Designing a nanobody against ribonuclease D

The target is ribonuclease D from Hyphomicrobiales, a bacterial RNA-processing enzyme, and the sequence used here may be just one domain of it.

Target sequence: MRRGVDRDPATLPKLDKPRGNGNTGATVELLKVLLRMTSEKHAVASKVIATVDDLEQIAADDEADVAAMHGWRRELFGESALALKHGKLALAIEKGRVIGTERK

The binder is a nanobody of 121 residues, numbered sequentially along the chain rather than by an antibody scheme.

Starting design: QVQLQESGGGLVQAGGSLRLSCAASGRAYSYNNMGWFRQAPGTEREFVAAIKLLFLLRYYADSVKGRFTISIDKAKNTVYLQMNSLKPEDTAVYYCAAFRGSSLRPRYAYWGQGTQVTVSS

The site on the target combines helical residues, including Leu34, Met37, Thr38, Lys41, Glu75, Leu76 and Glu79, with the strand residues Leu89, Gly100 and Glu102 and the loop residue Lys88. All structures and binding outcomes here are computational predictions, and none has been measured.

At the start, the nanobody meets this site through two of its variable loops. In CDR2, Leu54, Phe55, Leu57 and Tyr59 supply packing, while Lys52 and Arg58 form salt bridges with target Glu79 and Glu102, respectively. In CDR3, Ser103 hydrogen-bonds to target Glu79, and Arg107 pairs with target Glu75. Each mutant is built on the best design so far and compared with it.

The first mutant, L54F in CDR2, outperforms the starting design in silico. Leucine rests against target Lys41, and phenylalanine keeps that contact while also reaching target Thr38. The broader ring probably covers more of the helix, where the lysine's carbon chain and the threonine's methyl group offer nonpolar surface. L54F is carried forward.

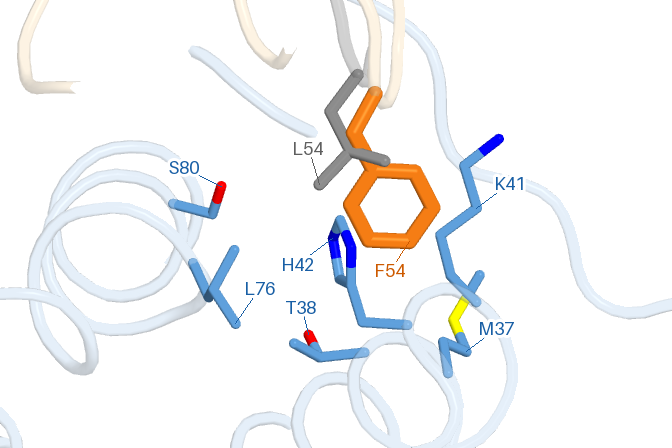
L54F, with the old side chain in gray, the new one in orange and target residues, including Met37, Thr38 and Lys41, in blue. In every panel, a dashed line is a polar contact in that particular model; the text counts only contacts that most of the models share.

With L56I, also in CDR2, the nanobody is expected to be a weaker binder. Either side chain only grazes target Glu102, but binder Phe54 loses its contact with target Thr38. Isoleucine branches close to the backbone, which may nudge the loop out of position. Leu56 stays.

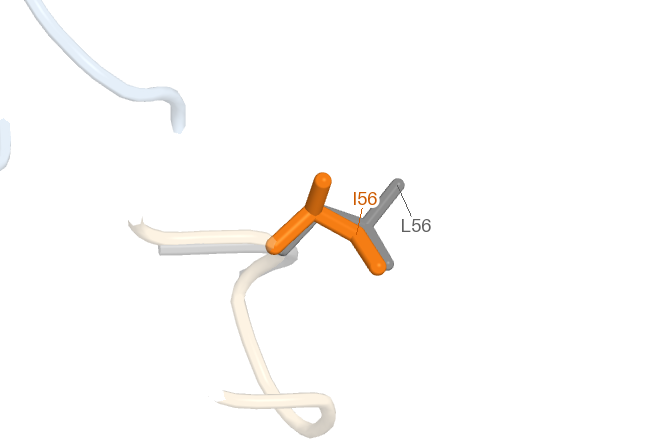
L56I, with no target residue near enough to draw.

L53W underperforms in silico and is dropped. Neither leucine nor tryptophan makes lasting contact with the target from this CDR2 position, so the contacts do not explain the loss.

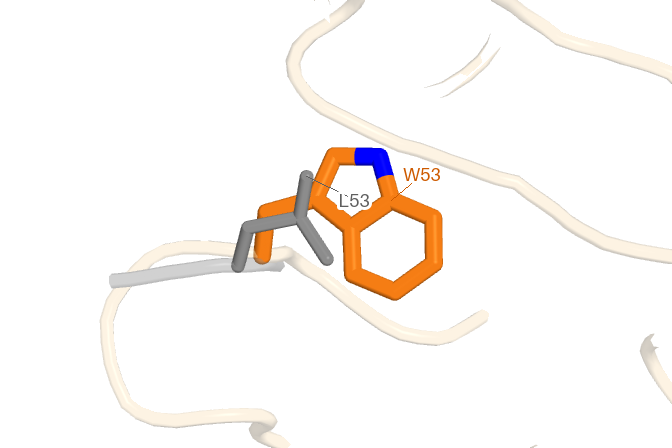
L53W, with no target residue in drawing range.

The CDR2 substitution L57H is expected to give a much weaker binder. Leu57 lies against target Leu89 and Glu102, whereas the histidine mutant cannot be placed on the target with confidence. A polar ring is plausibly a poor partner for the nonpolar Leu89, though the uncertain structure cannot confirm this. Leucine is retained.

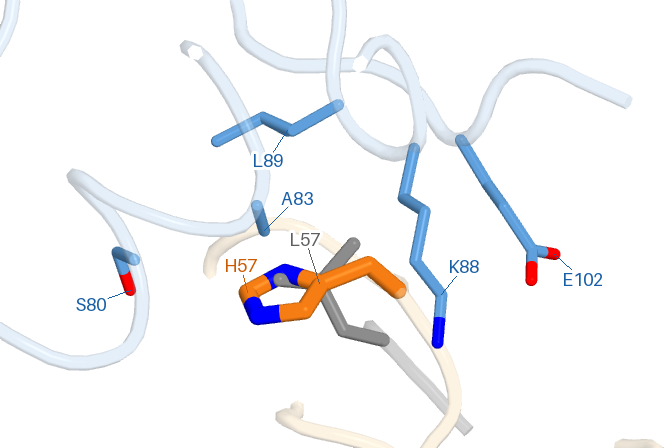
L57H, with target residues including Lys88, Leu89 and Glu102.

F99Y in CDR3 outperforms the best design so far in silico. The substitution adds a hydroxyl group, but neither ring touches the target consistently, leaving the gain unexplained by contacts. Tyr99 joins Phe54 in the design.

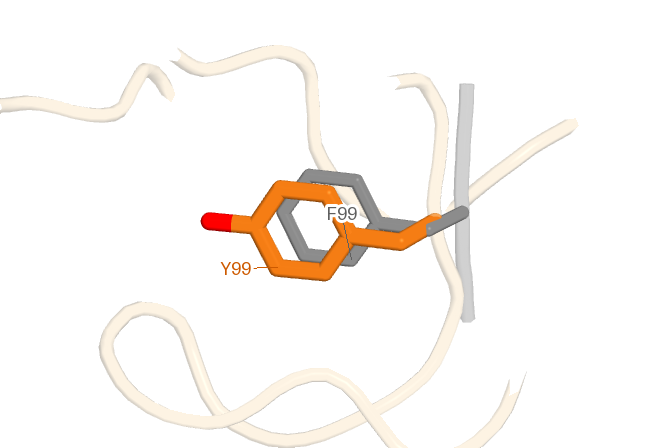
F99Y, with no target residue close enough to show.

S103V in CDR3 leaves predicted binding about the same. Serine bonds to target Glu79 through both its backbone and its hydroxyl. Valine keeps the backbone hydrogen bond and replaces the other with packing, apparently an even trade. The design keeps serine at this step.

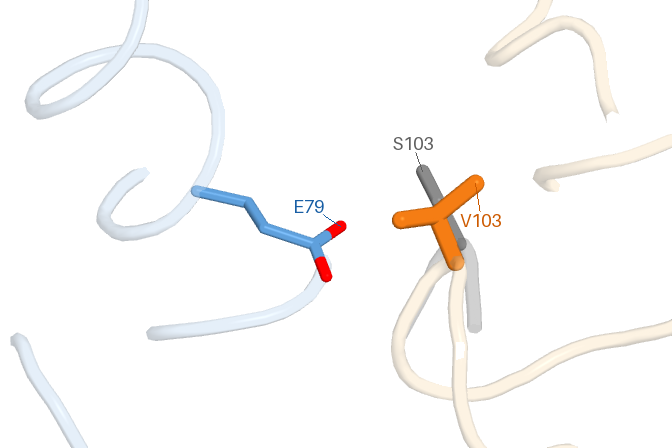
S103V beside target Glu79.

R100D underperforms by a wide margin in silico and is discarded. This CDR3 position has no stable target contact before or after, yet the loop's other contacts change. Binder Ser103 loses its hydrogen bonds to target Glu79, and binder Arg107 its salt bridge to target Glu75. Binder Tyr99 and Pro106 settle against target Glu75 and Gly71 instead. Reversing a positive charge in a loop that faces glutamates may repel it or change its shape.

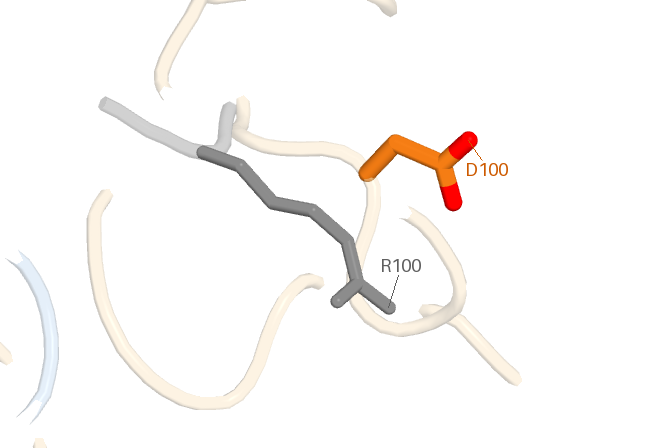
R100D, with the old binder overlaid on the new pose and no target residue near enough to draw.

L56K performs on a par with the best design so far in silico and is not adopted. Lysine, like leucine, only brushes target Glu102 and forms no salt bridge with it. Since this position tolerates a charge, the earlier cost of isoleucine more likely reflects its shape.

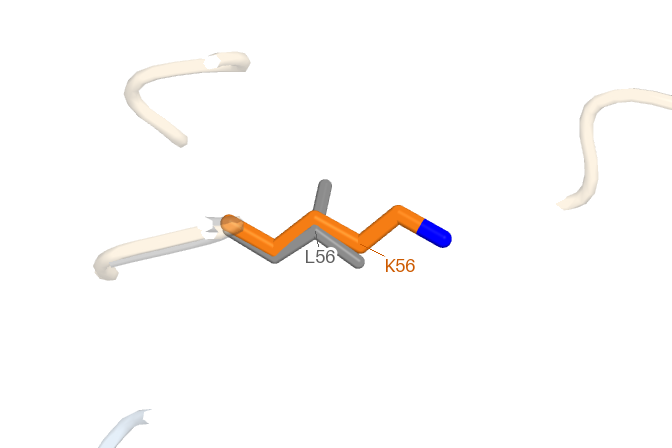
L56K, with no target residue in drawing range.

A much weaker binder is expected from R58Y in CDR2. The backbone hydrogen bonds to target Lys88 and Glu102 survive, but the salt bridge to Glu102 gives way to packing, and binder Phe54 slips off target Thr38. A neutral ring seems unable to replace the charge pairing, so Arg58 stays.

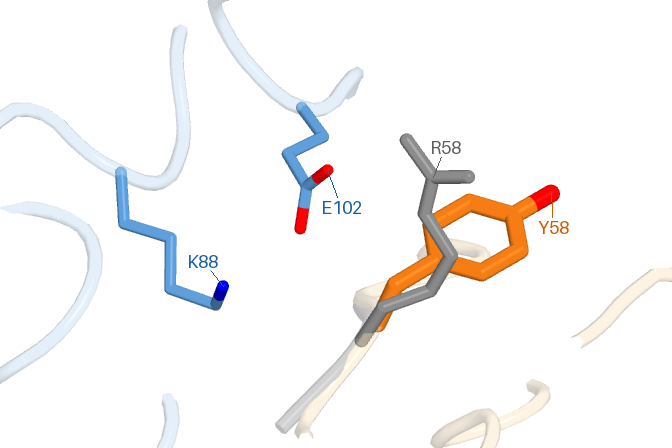
R58Y with target Lys88 and Glu102.

F54Y makes no appreciable difference in silico. Tyrosine preserves the packing on target Thr38 and Lys41 and adds a hydrogen bond to the backbone of target Met37. That bond may only repay the cost of taking the hydroxyl out of water, and the ring appears to be what matters. Phenylalanine remains.

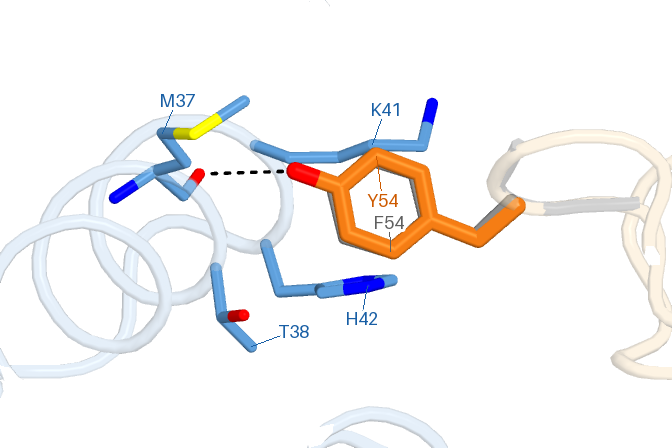
F54Y with target Met37, Thr38, Lys41 and His42.

The mutant combining R58A, Y59W and R107G underperforms heavily in silico. Binder Ala58 keeps the backbone hydrogen bonds but loses the salt bridge to target Glu102, and binder Gly107 gives up the one to target Glu75. Binder Trp59 extends its packing from target Lys88 to Glu79. The lost charge pairs probably outweigh the extra packing, although the separate effects cannot be untangled. None is kept.

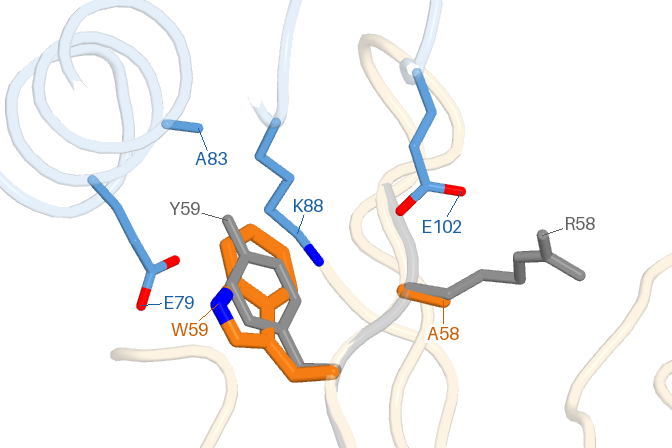
R58A and Y59W with target Glu79, Ala83, Lys88 and Glu102.

With K52R in CDR2, expected binding is essentially unchanged. Arginine retains lysine's packing and salt bridge with target Glu79 and its hydrogen bond to the backbone of target Glu75. It adds bonds to target Ser80 and the backbone of target Leu76, without evident benefit. The shared positive charge may be the useful feature, and Lys52 stays.

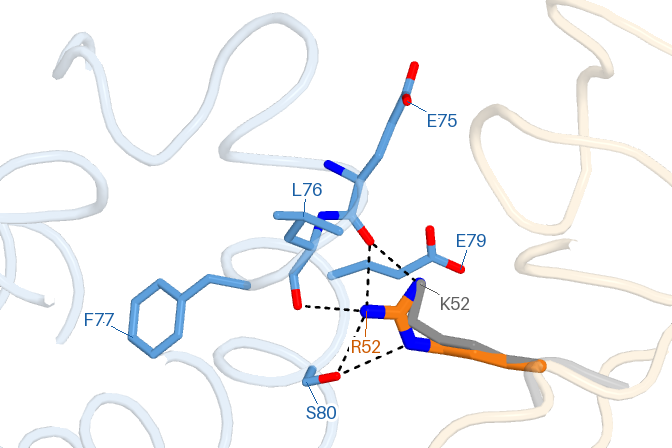
K52R with target residues including Glu75, Leu76, Glu79 and Ser80.

G101K in CDR3 is expected to be a far weaker binder. Glycine skims target Glu75, while lysine finds no steady partner and the nanobody shifts on the target. As with R100D, binder Ser103 and Arg107 lose their bonds, and binder Tyr99 and Pro106 meet target Glu75 and Gly71. The loop may need glycine's small size or backbone freedom, so glycine is retained.

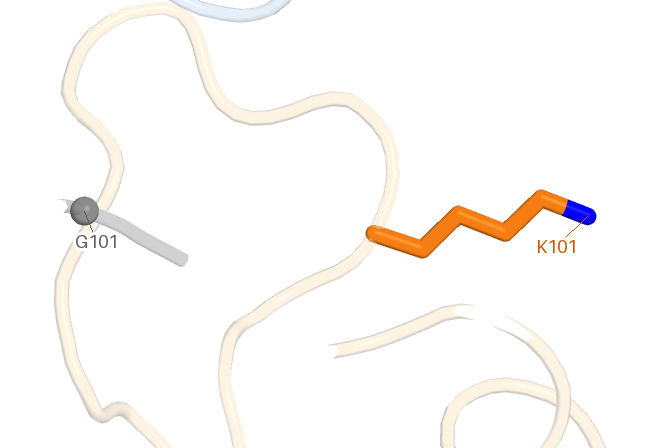
G101K, with the old binder overlaid on the new pose and no target residue close enough to show.

R107Y in CDR3 roughly matches the best design so far in silico. Tyrosine trades the salt bridge with target Glu75 for a hydrogen bond and packing. Binder Asn32 also gains a hydrogen bond and packing there, and binder Arg100 leans on the same glutamate. These contacts seem to compensate for the lost charge pair, but with no net gain, Arg107 stays.

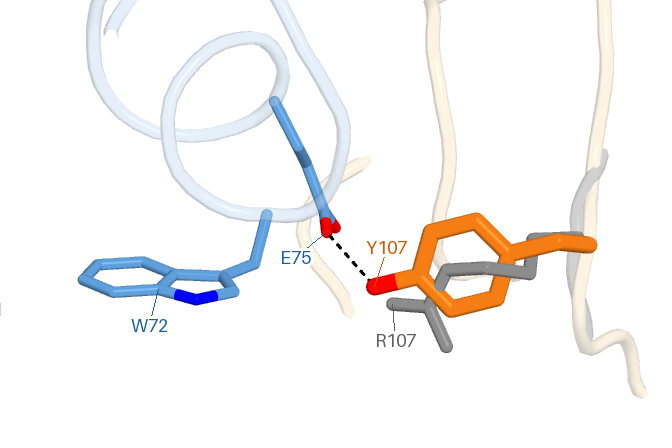
R107Y with target Trp72 and Glu75.

Together, Y31L and N32L in CDR1 and S103V in CDR3 are expected to give a stronger binder. Binder position 31 stays clear of the target. Binder Asn32 only grazes target Glu75 and Leu76, whereas Leu32 packs against both, and binder Val103 again packs on target Glu79 while keeping its backbone bond. Because S103V alone is neutral, the CDR1 pair probably contributes. Leucine meeting leucine is a plausible reason, but no mutant isolates it. All three are carried forward.

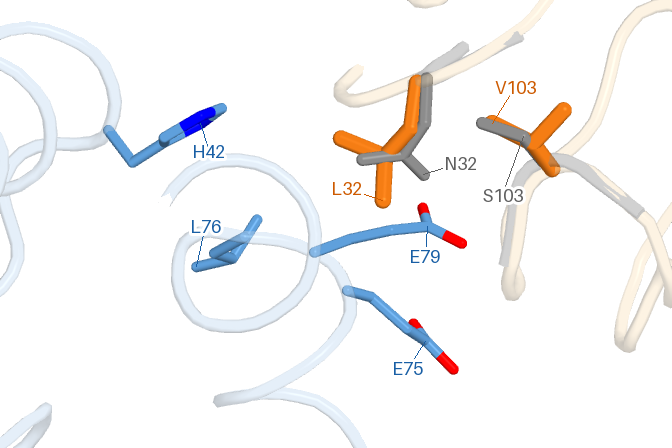
N32L and S103V with target His42, Glu75, Leu76 and Glu79.

In silico, the CDR3 mutant S102K underperforms. Serine makes only glancing contact with target Glu75 and Glu79, and lysine ends up near the positively charged target Arg74. Repulsion is the likely cost, a reminder that an acidic patch can have a basic neighbor. Binder Ser102 stays.

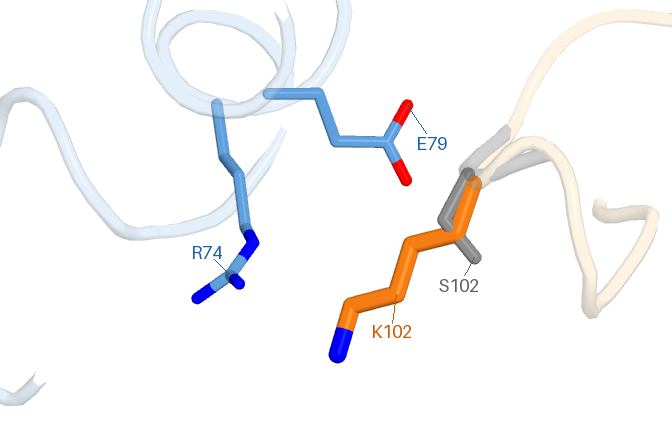
S102K with target Arg74 and Glu79.

Combining K52I, R58L and G101A gives what is expected to be a much weaker binder, and no reliable model of the complex emerges. The substitutions remove the charges that pair with target Glu79 and Glu102 and add a methyl group at the CDR3 glycine. Any of these could contribute, and none is kept.

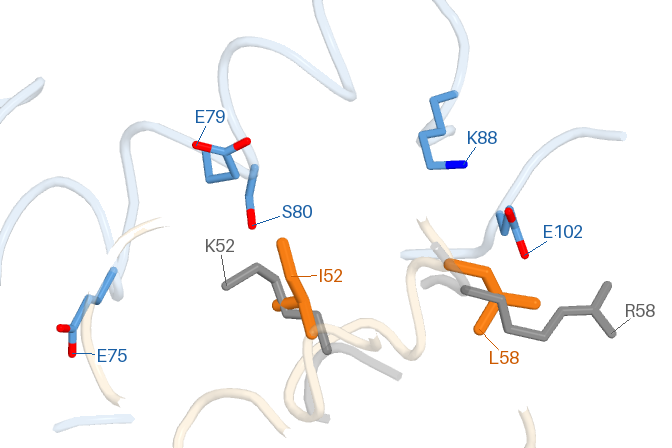
R58L and K52I with target Glu75, Glu79, Ser80, Lys88 and Glu102.

The best design overall carries Y31L, N32L, L54F, F99Y and S103V. It greatly outperforms the starting design in silico, and its interface is predicted with confidence.

Final design: QVQLQESGGGLVQAGGSLRLSCAASGRAYSLLNMGWFRQAPGTEREFVAAIKLFFLLRYYADSVKGRFTISIDKAKNTVYLQMNSLKPEDTAVYYCAAYRGSVLRPRYAYWGQGTQVTVSS

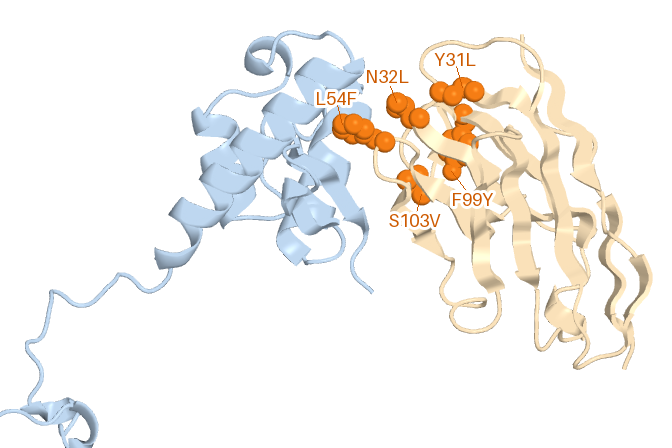
The final complex, with the target in pale blue, the binder in pale orange and the side chains that differ from the start as orange spheres.

Against this target, the predictions favor nonpolar packing in CDR2 supported by well-placed positive charges. Binder position 54 suits an aromatic ring against target Met37, Thr38 and Lys41, and position 57 suits leucine against target Leu89. Binder Phe55 covers target Leu34, Met37, Leu89 and Gly100, though it is never varied, and binder Tyr59 rests on target Lys88. The favored charges are arginine at binder position 58, facing target Glu102, and lysine or arginine at 52, facing target Glu79.

Around target Glu75, Leu76 and Glu79, the predictions accept arginine or tyrosine at binder position 107 and serine or valine at 103. They favor leucines at 31 and 32, tested only alongside Val103, and tyrosine at 99 for reasons the contacts do not reveal. They argue against removing the CDR2 charges, and against tryptophan at binder position 53, isoleucine at 56, histidine at 57, aspartate at 100 and lysine at 101 or 102.